# Side-chain changes in an antibody Fv against a ferredoxin domain

The target is a (2Fe-2S) ferredoxin domain-containing protein from Bacillota: MKVVVCIGSSCHIKGSRFVVEKLQELISKNNLEDRVELSGTFCIGRCQDGVCVTVDDKFFSVTPETTEDFFQKEVLARL

The starting antibody Fv, numbered sequentially along each chain, is: VH: QVQLVQSGAEVKKPGASVKVSCKAFGYIFTDSIIHWVRQAPGQGLEWVGWIWVDVGLTNYAQKFQGRVTMTRDTSISTAYMELSRLRSDDTAVYYCARNLYGEDYLDIWGQGTMVTVSS VL: DIQMTQSPSSVSASVGDRVTIACRASESILDELNWYQQRPGKAPQLLIYAASSLQSGVPSRFSGSGSGTDFTLTINSLQPEDFATYYCQQERGQYPTFGGGTKLEIK

Folding the sequences together gives this model.
């Protein structure tokens, strides 16, 4: 499973650092380092509602507040 | 003074690996993304990849995927680029460059490291 | 990938001349374009970011303009130290790409 977080200037303002750090923590807590590849990109975004994140090329908008719920629903549940 | 200081020139044979270092001075190293950009003799600039220093995430140009690894040691403010399975067309000057996280440009460049791969 | 095309590939001019260098993106990059100067044997240096913003310490004879796909770097009153190669670079795409460079030779 490949999870890509936008780290461009628009997504920086919307909290991409927090989203990445929280995802790293959740991946580690669930022992998923070998099953989930986390990386970053400069987003050409649809950055209107949050940080741009893709999971296996499917687009999501994630905020610091919604990161854990996103992980449960779109990462962990899909493994 | 803000600067990036790179390791010295390397001469390698085809099939070997090289690891280039880039030490940061005069700013908070974890505030940056370090890009690696190479330039073959007489040629233009080619982006290799970047590492987000604070969190350790990387992104590599497709051409280098599987051959390049970018790492950092925040305790000594140093970024690294390792390129494996070297071939003669990897001969280039390799630059590290600072991209302060949240900015959209490369404002400080290292002096460059010449890597020569001779058959 | 967003492809960046620079023109001309080289130009010769005299001290005091006005020189313009063009850069075209394969798709709109809004104003997310940077210009770098590389003097012979030296690392590149940032001149202009966000298409038209002058980096601190860069002489005011340098200016940038454009948006979308078409951009220019202008050097007013060319000086001997402006002998260099100039690169444009976009920051809109998933990762940066550079133009092929424009070599400026001073007569």
């Amino acid at each position: 499973m490949k999870v890509v977080v936008c780290i461009g200037s628009s997504c920086h303002i919307k909290g991409s650092r927090f989203v990445v750090e929280k995802l790293q923590e959740l991946i580690s807590k669930n022992n998923l380092e070998d099953r989930v590849e986390l990386s970053g990109t400069f987003c050409i975004g649809r950055c209107q509602d949050g940080v741009c994140v893709t999971v296996d090329d499917k687009f999501f908008s994630v905020t610091p507040e919604t990161t854990e719920d996103f992980f449960q629903k779109e990462v962990l549940a899909r493994l | 003074q803000v600067q990036l200081v790179q390791s010295g020139a390397e001469v390698k044979k085809p099939g070997a690996s090289v690891k280039v270092s880039c030490k940061a001075f005069g700013y908070i190293f974890t505030d940056s993304i370090i890009h690696w950009v190479r330039q073959a003799p007489g040629q233009g600039l080619e982006w290799v990849g970047w590492i987000w220093v604070d969190v350790g995430l990387t992104n590599y140009a497709q051409k280098f995927q599987g051959r390049v690894t970018m790492t950092r040691d925040t305790s000594i403010s140093t970024a690294y680029m390792e390129l494996s399975r070297l071939r003669s067309d990897d001969t280039a000057v390799y630059y590290c460059a600072r991209n302060l996280y949240g900015e959209d440009y490369l404002d400080i460049w290292g002096q460059g490291t010449m890597v020569t791969v001779s058959s | 990938d967003i492809q960046m095309t620079q023109s001309p590939s080289s130009v010769s001019a005299s001290v005091g001349d006005r020189v313009t260098i063009a850069c075209r993106a394969s798709e709109s990059i809004l104003d997310e374009l940077n210009w770098y100067q590389q003097r012979p044997g030296k690392a590149p240096q940032l001149l202009i970011y966000a298409a038209s913003s002058l980096q601190s310490g860069v002489p005011s004879r340098f200016s940038g303009s454009g948006s979308g796909t078409d951009f220019t770097l202008t050097i007013n009153s060319l000086q001997p130290e402006d002998f260099a190669t100039y690169y444009c670079q976009q920051e809109r795409g998933q990762y940066p790409t550079f133009g092929g460079g424009t070599k400026l030779e001073i007569k």

The target site spans helical residues (S9, H12, R17, V20, E21, Q24), strand residues (K2, V4, L38 to T41) and loops (I7, G8, F42 to G45). All structures and binding effects here are computed, and none is measured in a laboratory. Each variant is compared with the parent, the best design so far. The first parent is the starting Fv, which has no reliably modelled position on the target.

1. In which direction does VH L57K/VL Q94N push predicted binding? Downward. A hydrophobic leucine in CDR-H2 becomes a charged lysine, and an amide side chain in CDR-L3 shortens. Neither parent nor variant can be placed with confidence, so contacts cannot explain the drop.

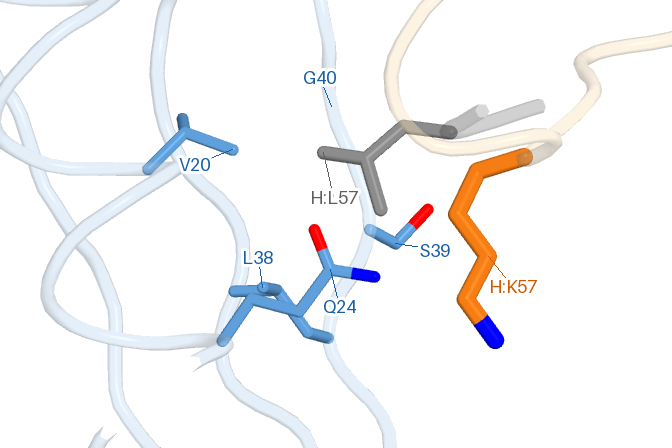
VH L57K is shown with target V20, Q24 and L38 to G40, with the old side chain gray, the new one orange and the target residues blue. Dashes in these pictures mark polar contacts in a single prediction; the discussion ignores those that don't recur across predictions.

2. Can we check whether VL Q94M gives the target a stronger partner than the parent? The prediction is an equivalent one. The flexible, nonpolar methionine only grazes target T41 and F42, perhaps too lightly to matter, and the parent stays.

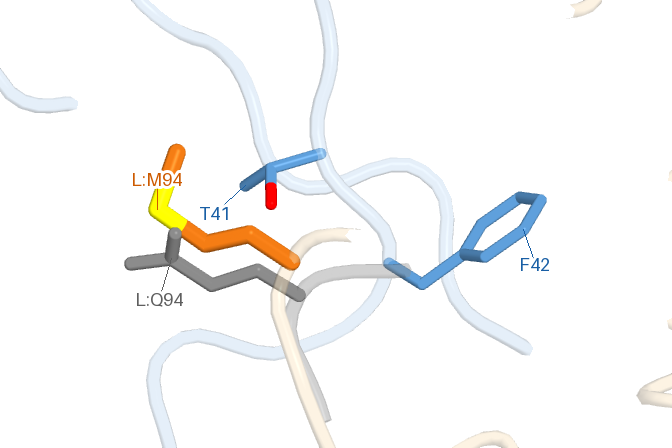
VL Q94M is shown with target T41 and F42.

3. Does VH T30D/W52I/L57H compromise binding relative to the parent? Yes, it is predicted to. The variant adds an acid to CDR-H1, while CDR-H2 loses a large aromatic ring and trades leucine for a more polar histidine. No dependable pose emerges to tell us which change matters.

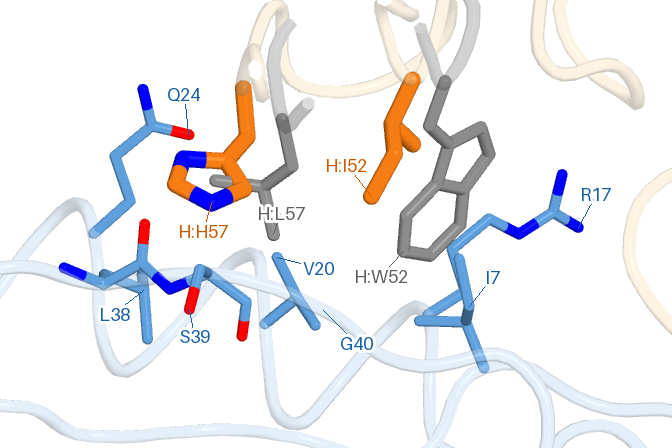
VH W52I/L57H is shown with target I7, R17, V20, Q24 and L38 to G40.

4. Assuming the VH W52Q/N99D variant were built, would it beat the parent? Probably not; it is expected to fall short. Losing aromatic surface in CDR-H2 or adding charge in CDR-H3 could each be costly, but the placement remains too uncertain to say.

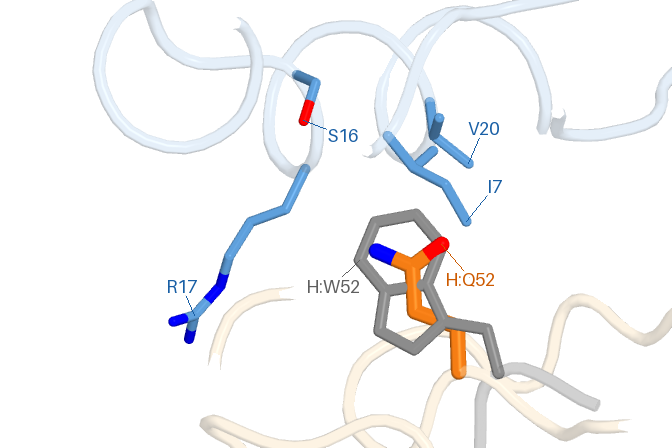
VH W52Q is shown with target I7, S16, R17 and V20.

5. Does VH V55Y/L57T help or hurt? It hurts predicted binding. Two aliphatic residues in CDR-H2 give way to a bulky aromatic and a small polar side chain. This loop may prefer its original hydrocarbon shapes, though there are no trustworthy contacts to confirm it.

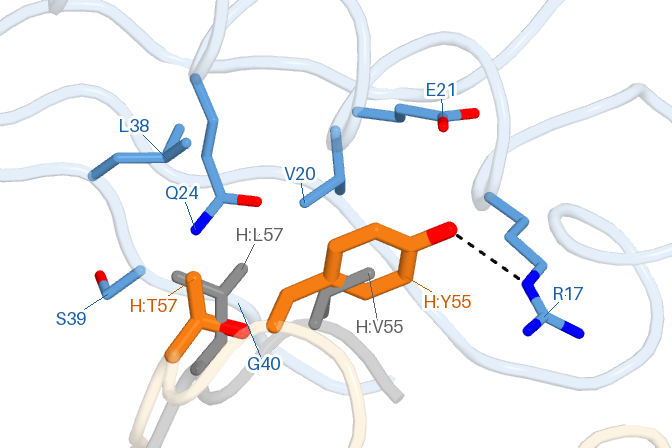
VH V55Y/L57T is shown with target R17, V20, E21, Q24 and L38 to G40.

6. Were the binder to carry VH I33R/V55A/D104G, how would it fare? Likely worse than the parent, by the prediction. CDR-H1 gains a positive charge, CDR-H2 loses hydrophobic bulk and CDR-H3 loses an acid. With all three loops altered and the pose unsettled, the cause stays open.

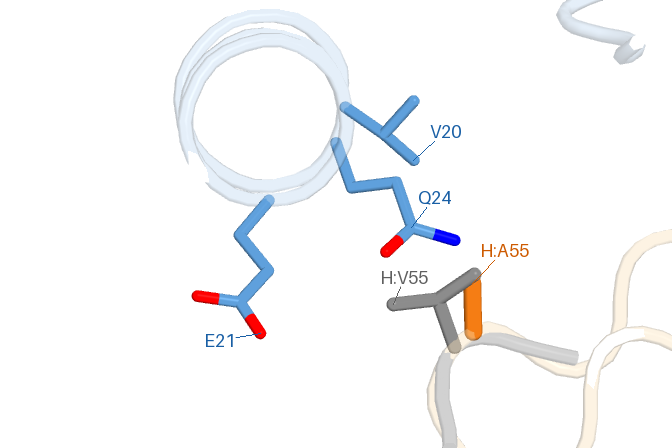
VH V55A is shown with target V20, E21 and Q24.

7. Which way does VH W52I/G102L move computed binding? Down. One change shrinks a hydrophobic side chain in CDR-H2, and the other puts bulk where glycine allows CDR-H3 to bend freely. Again, no reliable contacts account for the result.

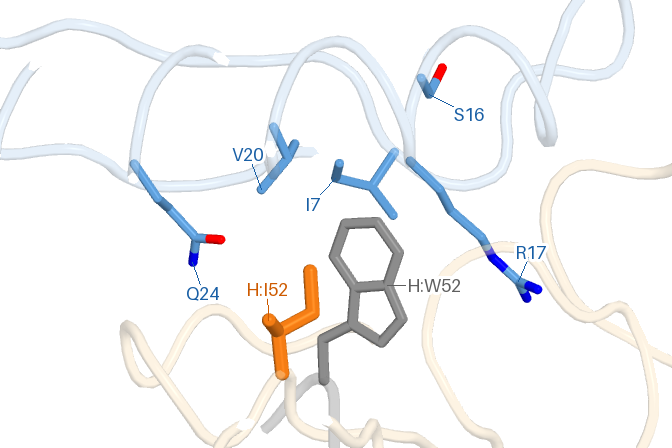
VH W52I is shown with target I7, S16, R17, V20 and Q24.

8. Does the target get a stronger partner in VH V55G/L57K/G102I? No, a weaker one is predicted. CDR-H2 gives up two hydrophobic side chains while CDR-H3 gains a branched one, and the pose is still unresolved. Every variant replacing VH L57 has fallen short, although none changes it alone.

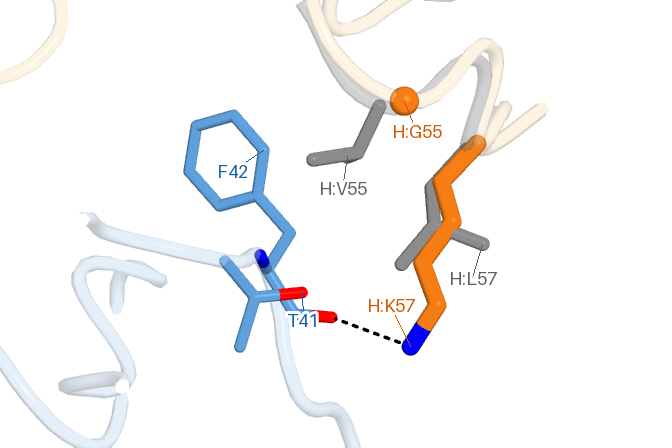
VH V55G/L57K is shown with target T41 and F42, with the parent laid onto the variant's pose.

9. Does VH D104E/VL Q94E compromise binding? No, it is a predicted improvement, and this variant becomes the parent. Contacts can now be read: VL E94 makes a backbone hydrogen bond with target T41, while VH E104 has no lasting contact with the target. A backbone bond does not by itself explain a preference for glutamate, and neither change can take the credit alone.

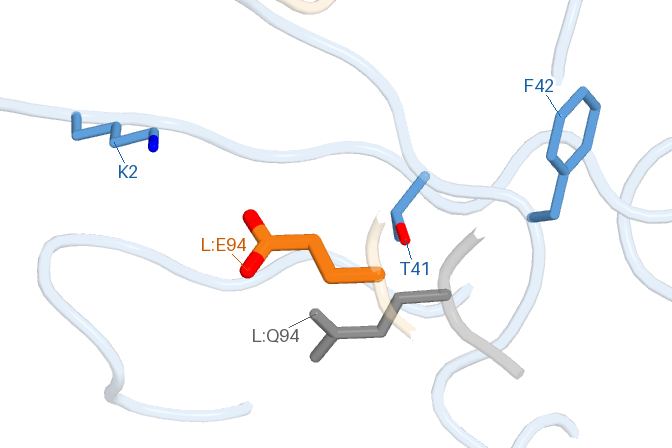
VL Q94E is shown with target K2, T41 and F42.

10. If VL R92F were built, would it outdo the parent? Most likely yes, by a large predicted margin, and it is carried forward. The arginine has no steady partner on the target, whereas phenylalanine rests against target I44, plausibly shielding that hydrophobic loop residue from water. The wider interface shifts too. VH H35 now meets target F42, VH N59 hydrogen-bonds to target S39, and VH Q65 loses its bond to target E37. VH Y101 trades bonds to target H12 and the I7 backbone for one to the R17 backbone. The ring may therefore help seat the whole Fv.

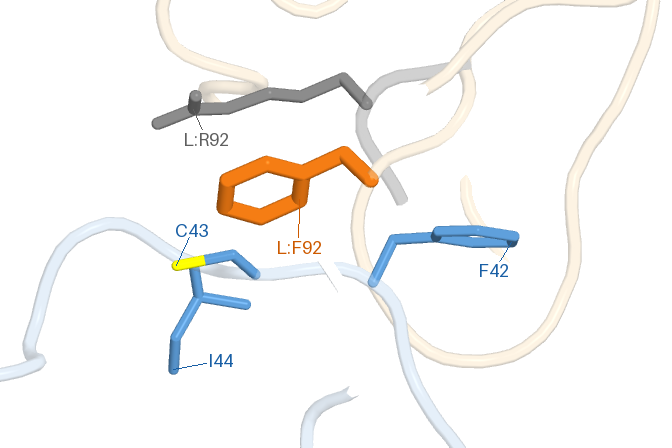
VL R92F is shown with target F42, C43 and I44.

11. Does VH G102L help or hurt? In the prediction it hurts, so the parent stays. Glycine only brushes target S9 and H12, while leucine presses against H12. Hydrogen bonds return from VH Q65 to target E37 and from VH Y101 to target H12, but VH H35, W52 and N59 lose their contacts with target F42, V20 and S39, respectively. Leucine's bulk seems to buy a local contact at the expense of the fit elsewhere.

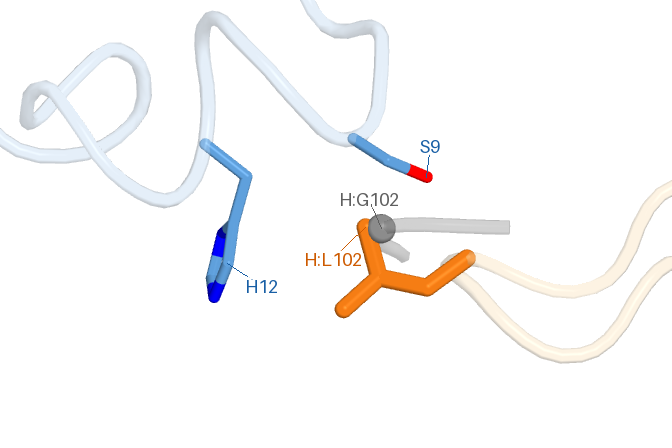
VH G102L is shown with target S9 and H12.

12. How would a binder carrying VH Y101N/VL F92W/VL E94Y fare? Far worse than the parent, the prediction says. VH Y101 lies against target H12 and R17 and hydrogen-bonds to S16 and the R17 backbone, whereas asparagine holds no steady contact. VL W92 only skims target C43 and I44, where phenylalanine sits against I44. VL Y94 keeps the contacts with target T41 but gives up glutamate's packing on V4 and its salt bridge to K2. VH N59, VL Y95 and VL P96 also let go of target S39, K2 and F42, respectively. Lost reach, shape and charge could all contribute.

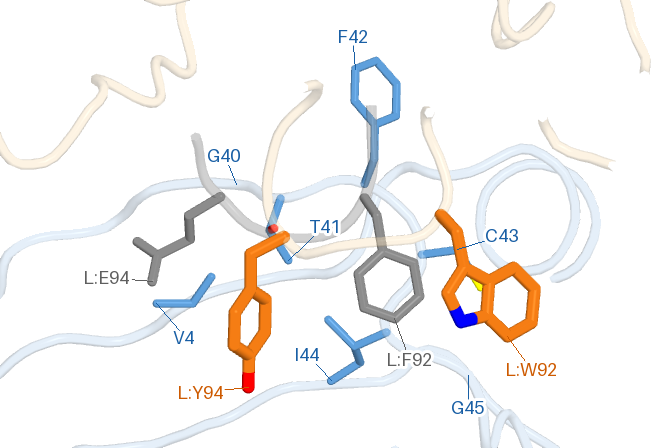
VL F92W/E94Y is shown with target V4 and G40 to G45.

13. In which direction does VH E104D/VL E91M push predicted binding? Nowhere much, and the parent is kept. The shorter VH aspartate retains the hydrogen bonds to the side chain and backbone of target S9, though it loses glutamate's packing against G8 and F42. VL M91 lies against target F42, as the glutamate does. Both positions may tolerate these swaps, or the two effects may cancel.

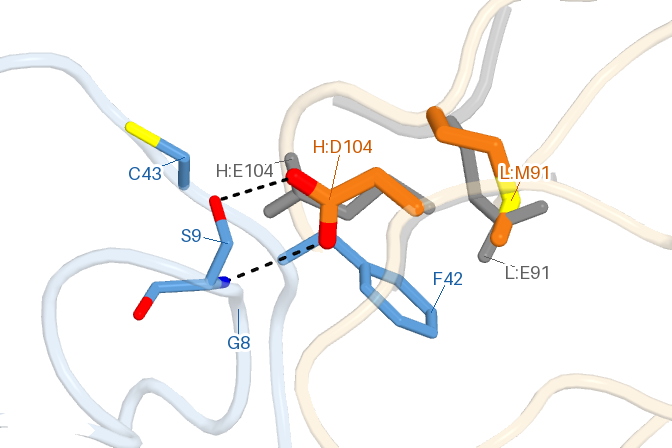
VH E104D/VL E91M is shown with target G8, S9, F42 and C43.

14. Can we tell whether VH W52M/G102T/E104D gives the target a stronger partner? Yes, a stronger one is predicted, and all three changes are kept. Methionine covers target I7, R17 and V20, as tryptophan does, and threonine, like glycine, scarcely reaches target S9 and H12. Aspartate keeps the bonds to target S9 and packs there instead of on G8 and F42. Elsewhere, VH T30 gains a backbone hydrogen bond to target R17 and VH I33 meets target I7, while VH Y101 loses its bonds to target S16 and R17, and VL Y95 its bond to target K2. A flexible methionine might let CDR-H1 settle closer, but no variant isolates it.

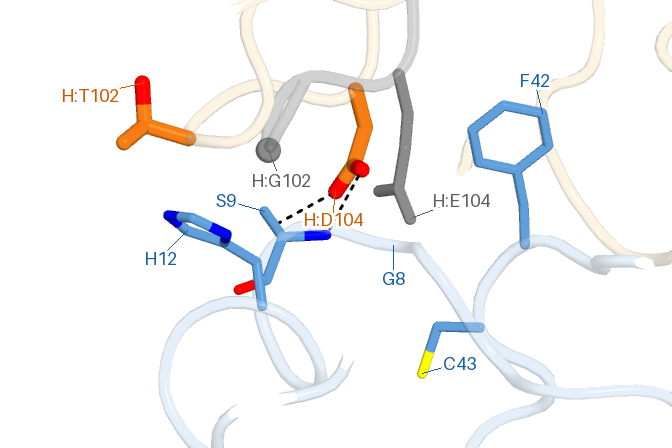
VH G102T/E104D is shown with target G8, S9, H12, F42 and C43.

15. Does VH D54E compromise binding? Yes, as modelled it does. Either acid lies against target R17 and forms a salt bridge with it. With glutamate, however, VH T30 loses its backbone bond to that arginine and VH M52 loses touch with target V20. The extra methylene probably preserves the charge pair while displacing its neighbors.

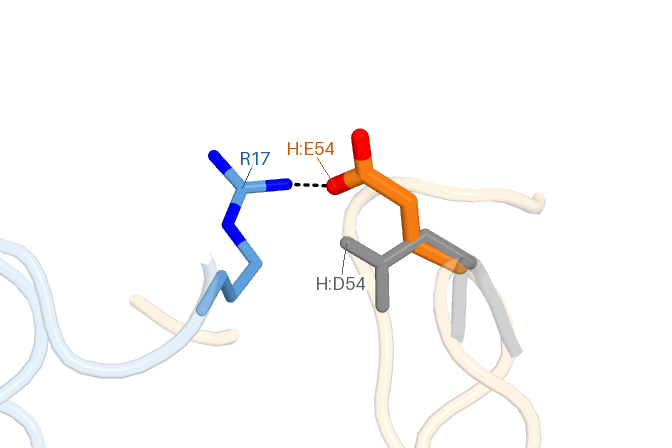
VH D54E is shown with target R17.

The best design overall is variant 14, which has a confidently modelled interface and is predicted to bind far better than the start. It carries VH W52M/G102T and VL R92F/Q94E, with VH 104 back at its original aspartate.

Its sequence is: VH: QVQLVQSGAEVKKPGASVKVSCKAFGYIFTDSIIHWVRQAPGQGLEWVGWIMVDVGLTNYAQKFQGRVTMTRDTSISTAYMELSRLRSDDTAVYYCARNLYTEDYLDIWGQGTMVTVSS VL: DIQMTQSPSSVSASVGDRVTIACRASESILDELNWYQQRPGKAPQLLIYAASSLQSGVPSRFSGSGSGTDFTLTINSLQPEDFATYYCQQEFGEYPTFGGGTKLEIK

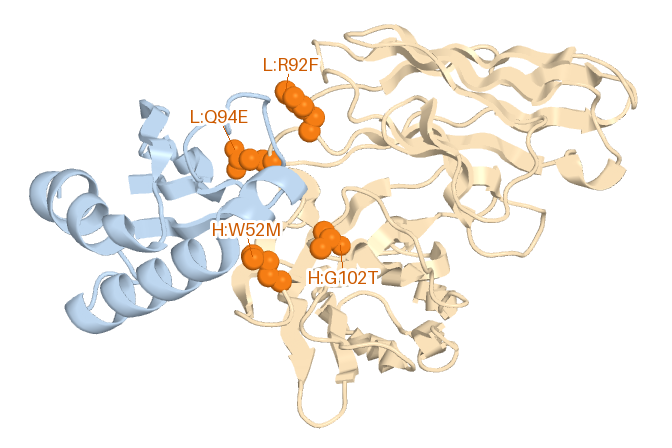
The final complex is shown with the target pale blue, the binder pale orange and the side chains that differ from the start as orange spheres.

What, then, does this target want? At its hydrophobic loop, the predictions favor phenylalanine at VL 92 against target C43 and I44, the one large gain traced to a single change. Target F42 is surrounded by VH I33, H35 and W50 and VL E91 and P96, while VL G93 makes backbone bonds to target T41 and F42. Next to them, glutamate at VL 94 pairs with target K2 and lies against V4 and T41.

Around target V20, the predictions favor nonaromatic hydrophobic side chains, namely VH M52, V55 and L57, with VH N59 bonding to target S39 nearby. They also favor a short acid at VH 54 for target R17, tyrosine at VH 101 across target H12 and R17, and an acid of either length at VH 104 for target S9.

They disfavor arginine at VL 92, leucine at VH 102 and glutamate at VH 54. Replacing VH V55, L57 or Y101, enlarging VL F92 or removing the charge at VL 94 also looks risky, although that evidence comes from combined changes.